A lone tryptophan sits among leucines and acidic side chains in a largely helical site on the bacterial twitching motility protein PilT, the target of this nanobody series.

Target sequence: MLLLDTHVLVWLDEGSHRLGANALQAIIESLPAGQLGVATISFWEIAMLIEKNRLTMQTALDVWRSDLLQAGLVEFPLQGTTALRAGQLQMFHGDPADRIIVATAIENGATLVTADEKILSWVPLQQKIDARL

Starting nanobody: AVQLQASGGGFVQPGGSLRLSCAASGFTFGLTRDGWFRQAPGKEREFVSSIISNSDITNYADSVKGRFTISRDNSKNTVYLQMNSLRAEDTATYYCAKADGLAFYLRNLYWGQGTQVTVSS

Here is the predicted structure of the unmutated complex.
């Protein structure tokens, strides 16, 4: 089970070459197996990027989200236990959304795919893939 | 650059069948999504069906589910839409589209020229 960080979801959806070949191969293998996921908070982050004119989209956000789920992405909802764990991460200096994504990966035993150095360098998260490689 | 060429439209009676084809050329990202959209006069373009990169993952609009089948021949870089049990409401210009990546909506899609499908008695 892979969990995509928000920027990795955007890179994947755009066909961006910033997504490395190793990460892309893992994603390609996981998608048909139903083993590729995204945290609900990532959709909030994308909505905020559009509000701030940092991202543009050709269709309504809810249509885009439904399209991704129909393409095989699994959405991990934010549960109360996940929210508590996110607030309790020790020595992790990521923003609230990063904390929620990391906690979601831990609670679901998922491997987090990310290029964020704060997440990649945080030792308590063992299951991670550098999205750039 | 990616170029798409759609064909196979025509006139057909209700209950009939047509097969649309969309041939693509150019380099694509390793994970792609190919699809069909349609636009009836005076309406917005609507999603019909999609398929992801040589996988079993397909999707259909509710209005065509069970009647339309999307497929892909990777050796020919061609996507097909088999349309069975056609109805008057299926009358539209049909467009093929290709995304480099998983979804159709964040950035530029590649579009083919439309092919007209007309279903009338």
């Amino acid at each position: 089970m892979l969990l995509l960080d928000t920027h990795v979801l955007v890179w994947l959806d755009e066909g961006s070459h910033r997504l490395g070949a190793n990460a892309l191969q893992a994603i390609i293998e996981s998608l048909p197996a139903g083993q590729l996921g995204v945290a609900t908070i990532s959709f909030w982050e994308i909505a905020m990027l559009i509000e701030k004119n940092r991202l543009t989209m050709q269709t309504a956000l809810d249509v885009w989200r439904s399209d991704l789920l129909q393409a095989g992405l699994v959405e991990f909802p934010l549960q109360g236990t996940t929210a508590l764990r996110a607030g309790q991460l020790q020595m992790f200096h990521g923003d609230p959304a990063d904390r929620i994504i990391v906690a979601t990966a831990i609670e679901n035993g998922a491997t987090l795919v990310t290029a964020d150095e704060k997440i990649l360098s945080w030792v308590p998260l063992q299951q991670k893939i550098d999205a750039r490689l | 650059a990616v170029q798409l060429q759609a064909s196979g439209g025509g006139f057909v009676q209700p209950g009939g069948s047509l097969r649309l084809s969309c041939a693509a050329s150019g380099f694509t990202f390793g994970l792609t999504r190919d699809g069909w959209f349609r636009q009836a006069p005076g309406k917005e373009r609507e999603f019909v069906s999609s398929i992801i990169s040589n996988s079993d993952i397909t999707n259909y609009a509710d209005s065509v589910k069970g009647r339309f089948t999307i497929s892909r021949d990777n050796s020919k870089n061609t996507v097909y839409l088999q349309m069975n049990s056609l109805r008057a409401e299926d009358t539209a210009t049909y467009y093929c589209a290709k995304a480099d990546g998983l979804a159709f909506y964040l950035r530029n899609l590649y579009w083919g020229q439309g092919t007209q499908v007309t279903v009338s008695s």

All structures and outcomes here are computed predictions, and none is confirmed by experiment. Numbering is sequential along each chain and follows no antibody scheme. Each variant is made from and compared with the reference, the best design so far.

## Variant 1: Ile52→Met

Binder Ile52, in CDR2, rests against target Leu31 and Ala71. With methionine, computed binding goes down, and the starting design remains the reference. No reliable pose emerges, but this nonpolar patch may prefer a compact, branched side chain.

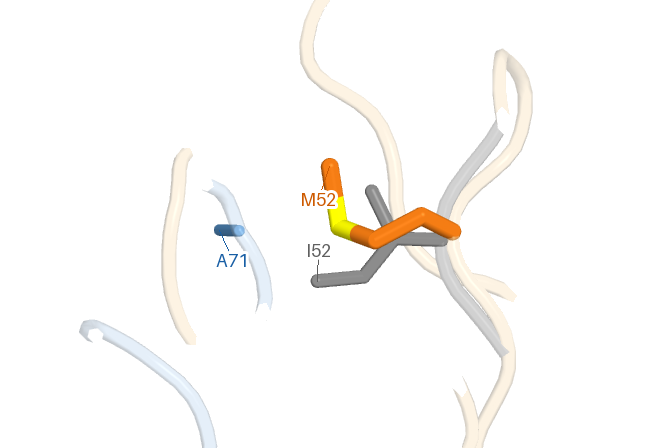
Ile52→Met near target Ala71, with the old binder overlaid on the new pose, the old side chain gray, the new one orange and the target residue blue. Here and below, any dashes link polar atoms that lie close in one sampled model; the text follows the consensus of the predictions, so the two can differ.

## Variant 2: Phe29→Leu

In CDR1, binder Phe29 lies against target Gly15 and Leu24. The leucine variant is a poorer predicted binder and is set aside. Its placement is uncertain, though the result suggests that hydrophobicity alone is not what this position needs.

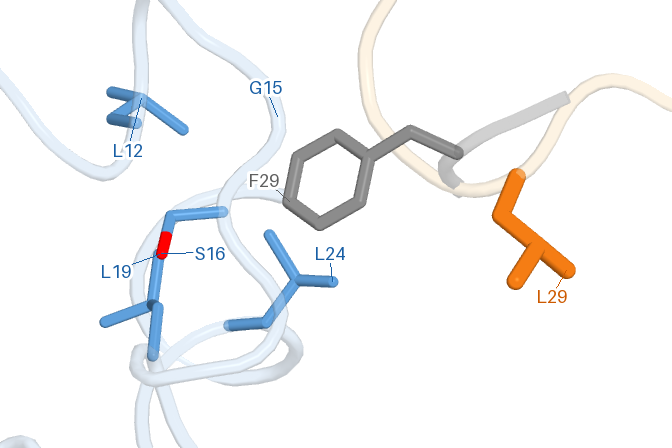
Phe29→Leu beside target Leu12, Gly15 and Leu24.

## Variant 3: Phe29→Ser

Serine replaces the same ring, which covers target Gly15 and Leu24. Predicted binding is about level, and the reference stays. Ser29 makes no lasting contact, while binder Ile57 gains target Pro32 and binder Leu102 loses target Ala71. Small shifts elsewhere may offset the missing ring.

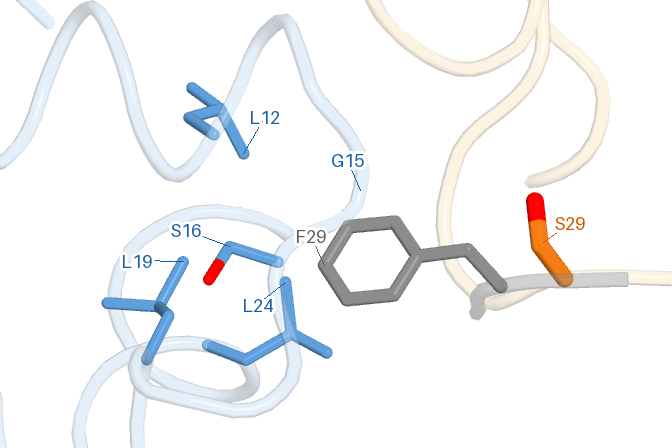
Phe29→Ser beside target Leu12, Gly15 and Leu24.

## Variant 4: Phe29→Thr/Ile52→Trp

Two binder residues change together: Phe29, which touches target Gly15 and Leu24, and Ile52, which touches target Leu31 and Ala71. The pair comes out behind in the prediction and is dropped. The complex has no dependable pose. Tryptophan may be too bulky here, but neither substitution is tested alone.

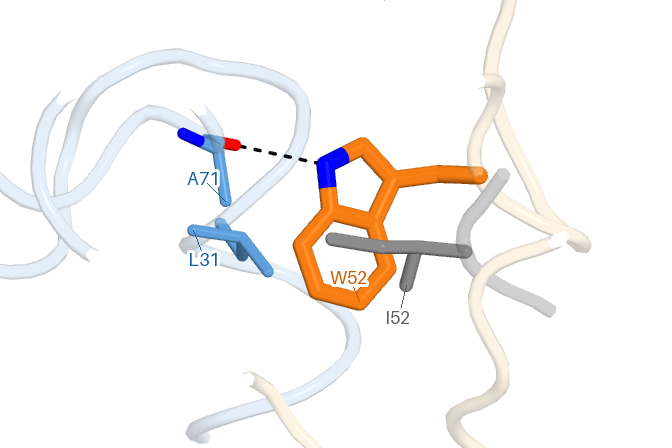
Ile52→Trp near target Leu31 and Ala71.

## Variant 5: Ala103→Thr

Binder Ala103, in CDR3, contacts target Leu68 and makes a backbone hydrogen bond to target Asp13. Computed binding goes up sharply, and this variant becomes the reference.

Thr103 keeps both interactions, adds a side-chain hydrogen bond to Asp13, and packs against that residue and target Trp64. Its hydroxyl and methyl groups probably suit a spot where a carboxylate borders nonpolar side chains. Among other shifts, binder Tyr105 gains a hydrogen bond to target Asp67, while binder Arg33 loses its salt bridge there.

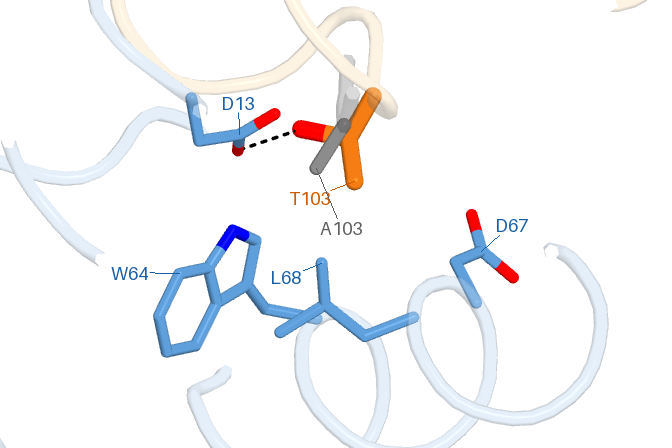
Ala103→Thr among target Asp13, Trp64, Asp67 and Leu68.

## Variant 6: Tyr105→Ser

Binder Tyr105, in CDR3, spans target Thr59, Val63, Trp64 and Asp67, hydrogen-bonding to Asp67 and, backbone to backbone, to Gln58. Serine leaves computed binding essentially unchanged and is not adopted. It keeps the backbone bond and the Thr59 and Trp64 contacts, and a new hydrogen bond to Thr59 may compensate for the ring.

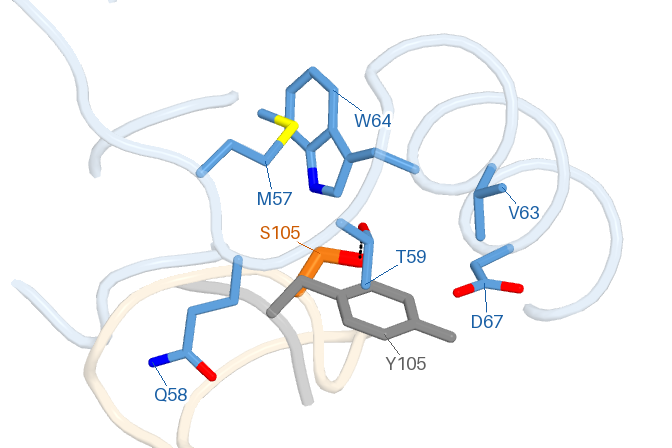
Tyr105→Ser with target Gln58, Thr59, Val63, Trp64 and Asp67.

## Variant 7: Thr103→Pro/Leu106→Asn

In CDR3, Thr103 bonds to target Asp13 and touches Trp64 and Leu68, while Leu106 meets target Asp13, Glu14 and Met57. Replacing both is predicted to weaken binding greatly, so the reference stands. The binder cannot be placed with confidence. Proline lacks both the hydroxyl and the backbone NH, a plausible cause, although Asn106 may contribute.

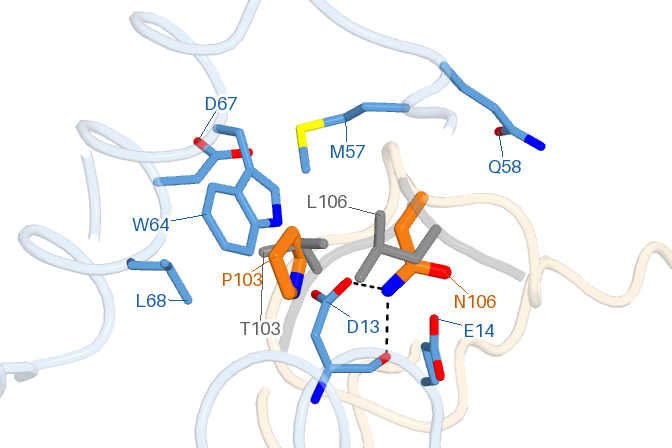
Thr103→Pro/Leu106→Asn with target Asp13, Glu14, Met57, Trp64 and Leu68.

## Variant 8: Ile57→Tyr/Leu106→Gly

Binder Ile57, in CDR2, touches target Ala71 in the reference, and binder Leu106 lies along target Asp13, Glu14 and Met57. The double substitution comes out ahead in the prediction, and both changes are carried forward.

Tyr57 reaches target Ala71 and Gly72, while Gly106 only grazes target Asp13 and Gln58. Binder Arg33 regains its salt bridge with target Asp67, and binder Tyr105 loses its hydrogen bonds. Glycine may let CDR3 settle differently, but this variant alone cannot apportion the gain.

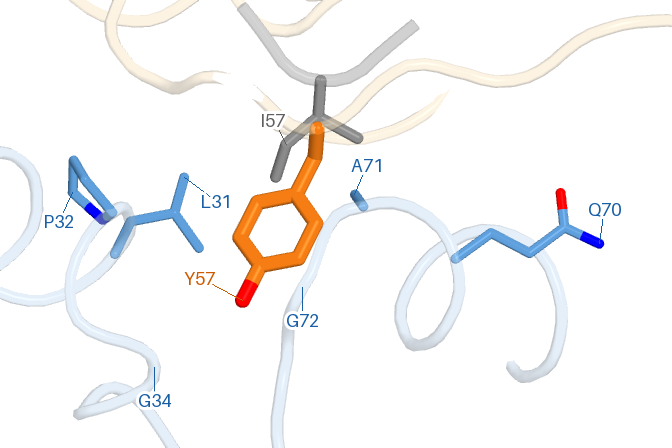
Ile57→Tyr near target Leu31, Pro32, Ala71 and Gly72.

## Variant 9: Asn59→Leu

Binder Asn59, in CDR2, hydrogen-bonds to target Gln70. The prediction hardly moves with leucine, and asparagine stays. Leu59 leans against Gln70 instead, and binder Arg33 loses its bond to the backbone of target Asp67. The Gln70 hydrogen bond therefore seems replaceable.

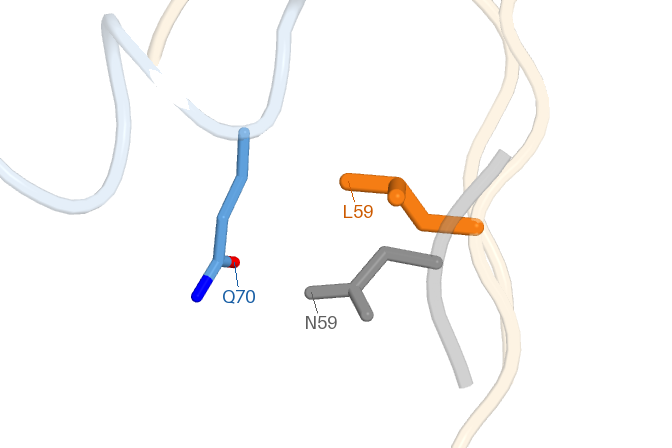
Asn59→Leu beside target Gln70.

## Variant 10: Tyr57→Ile

Binder Tyr57, lying over target Ala71 and Gly72, reverts to isoleucine. The result is a better predicted binder and the new reference. Ile57 contacts target Leu31 and Ala71, an aliphatic patch it probably fits better than a phenol ring does. Only Gly106 now distinguishes this design from variant 5, so the gain in variant 8 traces to Leu106→Gly.

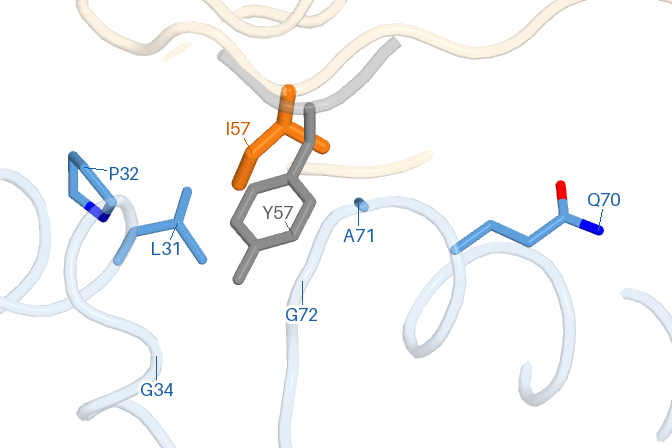
Tyr57→Ile near target Leu31, Pro32, Ala71 and Gly72.

## Variant 11: Asp100→Asn

Binder Asp100, in CDR3, sits against target Gly15. Computed binding goes down with the neutral amide, so aspartate is retained. Asn100 still touches Gly15, but binder Ile52 loses target Ala71 and binder Leu102 loses its backbone bond to target Asp13. The carboxylate may act indirectly by positioning the loop.

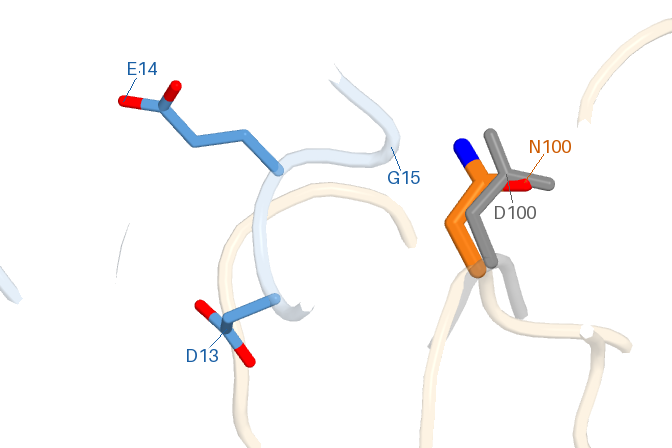
Asp100→Asn with target Asp13, Glu14 and Gly15.

## Variant 12: Phe29→Asn

Binder Phe29 now covers target Leu12 as well as Gly15 and Leu24. Asparagine is predicted to weaken binding and is not kept. Asn29 finds no stable partner, binder Asp100 leaves target Gly15, and binder Asn108 loses a bond to the backbone of target Glu14. The ring may matter more in this reference, but the contacts do not explain why only serine is tolerated earlier.

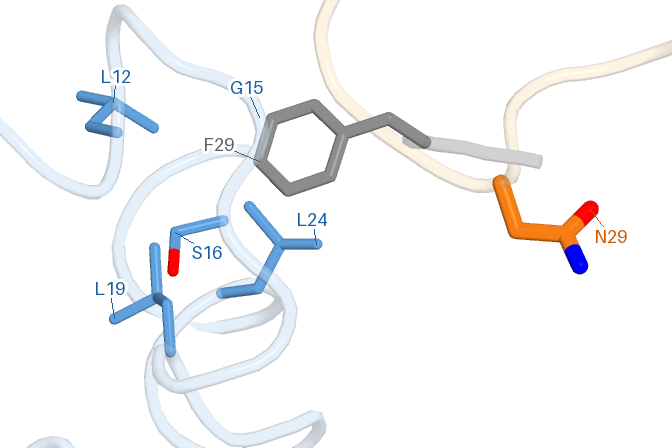
Phe29→Asn beside target Leu12, Gly15 and Leu24.

## Variant 13: Arg107→Gln

In CDR3, binder Arg107 forms a salt bridge with target Glu14. The glutamine variant roughly ties in the prediction, leaving the reference in place. Gln107 still lies against Glu14, which suggests that the charge pair adds little, as is common at protein surfaces.

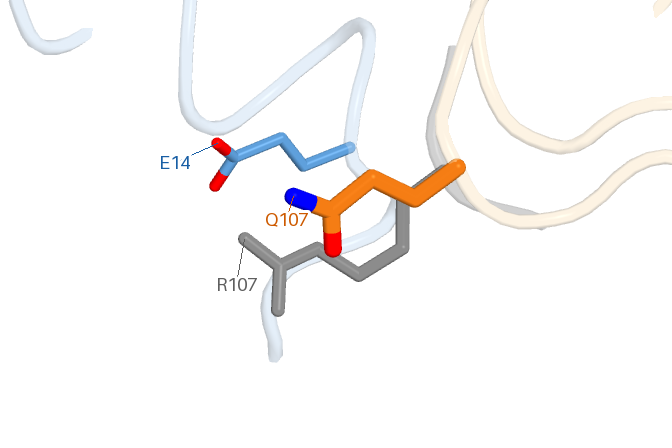
Arg107→Gln beside target Glu14.

## Variant 14: Gly101→Ala

Binder Gly101, in CDR3, makes only glancing contact with target Leu12 and Asp13. Alanine comes out far behind in the prediction and is discarded. Ala101 presses on Asp13, while binder Phe29, Ile57 and Asp100 lose target Leu12, Ala71 and Gly15, respectively. The added methyl probably crowds a close approach or disfavors a backbone shape open to glycine.

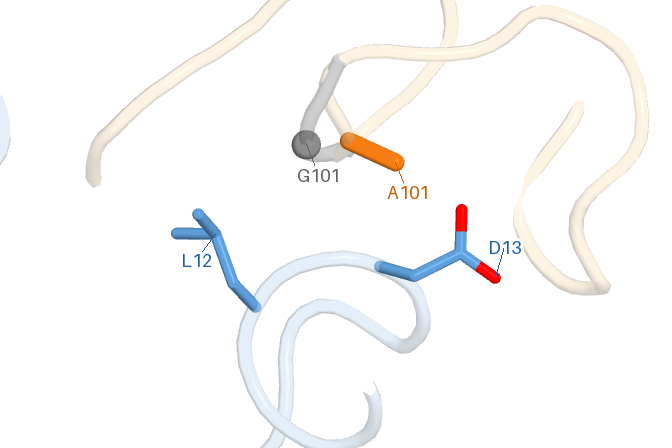
Gly101→Ala beside target Leu12 and Asp13.

## Variant 15: Thr103→Ser

Binder Thr103 hydrogen-bonds to target Asp13 and nestles against Trp64, Asp67 and Leu68. Serine gives a poorer predicted binder, and threonine stays. Ser103 bonds to Asp67 instead and loses Asp13 and Trp64. Threonine's methyl thus appears both to supply packing and to orient the hydroxyl.

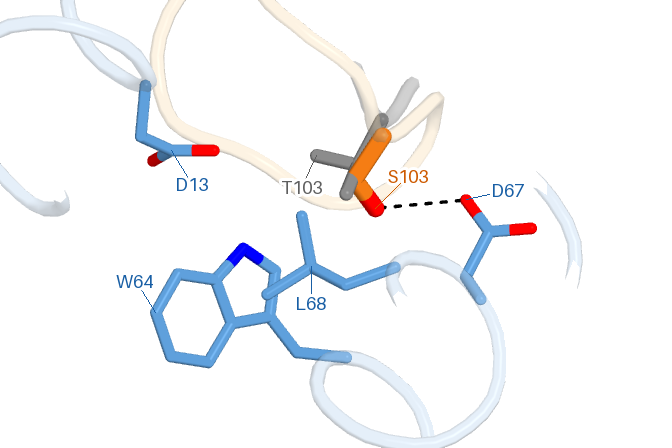
Thr103→Ser among target Asp13, Trp64, Asp67 and Leu68.

## Variant 16: Thr103→Ile

Isoleucine replaces the same threonine, bonded to target Asp13 beside Trp64, Asp67 and Leu68. Computed binding goes down steeply, and the reference holds. No trustworthy pose is available. Isoleucine keeps the branching but swaps the hydroxyl for an ethyl group, likely too large and nonpolar beside a carboxylate.

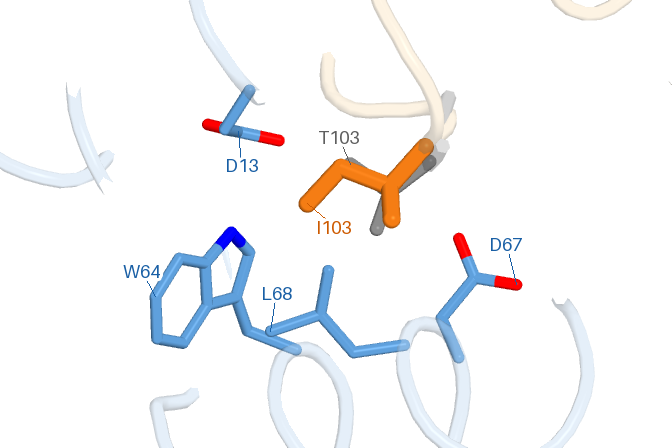
Thr103→Ile among target Asp13, Trp64, Asp67 and Leu68.

## The final design and what the site favors

The best design is variant 10, which differs from the start by Ala103→Thr/Leu106→Gly. It is a far better predicted binder than the start, and its interface is modelled with moderate confidence.

Final nanobody: AVQLQASGGGFVQPGGSLRLSCAASGFTFGLTRDGWFRQAPGKEREFVSSIISNSDITNYADSVKGRFTISRDNSKNTVYLQMNSLRAEDTATYYCAKADGLTFYGRNLYWGQGTQVTVSS

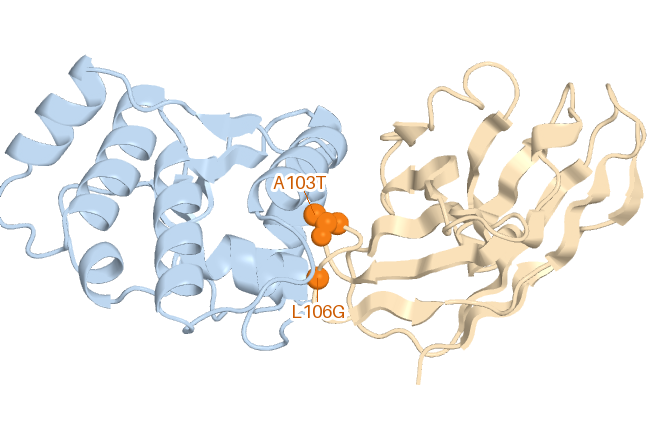
The final complex, with the target pale blue, the binder pale orange and side chains that differ from the start as orange spheres.

The predictions favor a CDR3 that fits closely around target Asp13. Binder position 103 does best with threonine, which bonds to Asp13 while packing against target Trp64 and Leu68. Glycine is preferred to alanine at 101 and to leucine at 106, and aspartate to asparagine at 100.

Around this core, the predictions favor isoleucines at binder 52 and 57 on the patch formed by target Leu31 and Ala71, and no tested replacement improves on Phe29. Binder Leu31 and Leu102 add nonpolar contact and binder Arg33 pairs with target Asp67, although these three are never varied. Binder positions 59, 105 and 107 each tolerate the one alternative tried. The changes to avoid, by these predictions, are a side chain at 101, a larger or hydroxyl-free residue at 103, and longer or aromatic side chains at 52 and 57.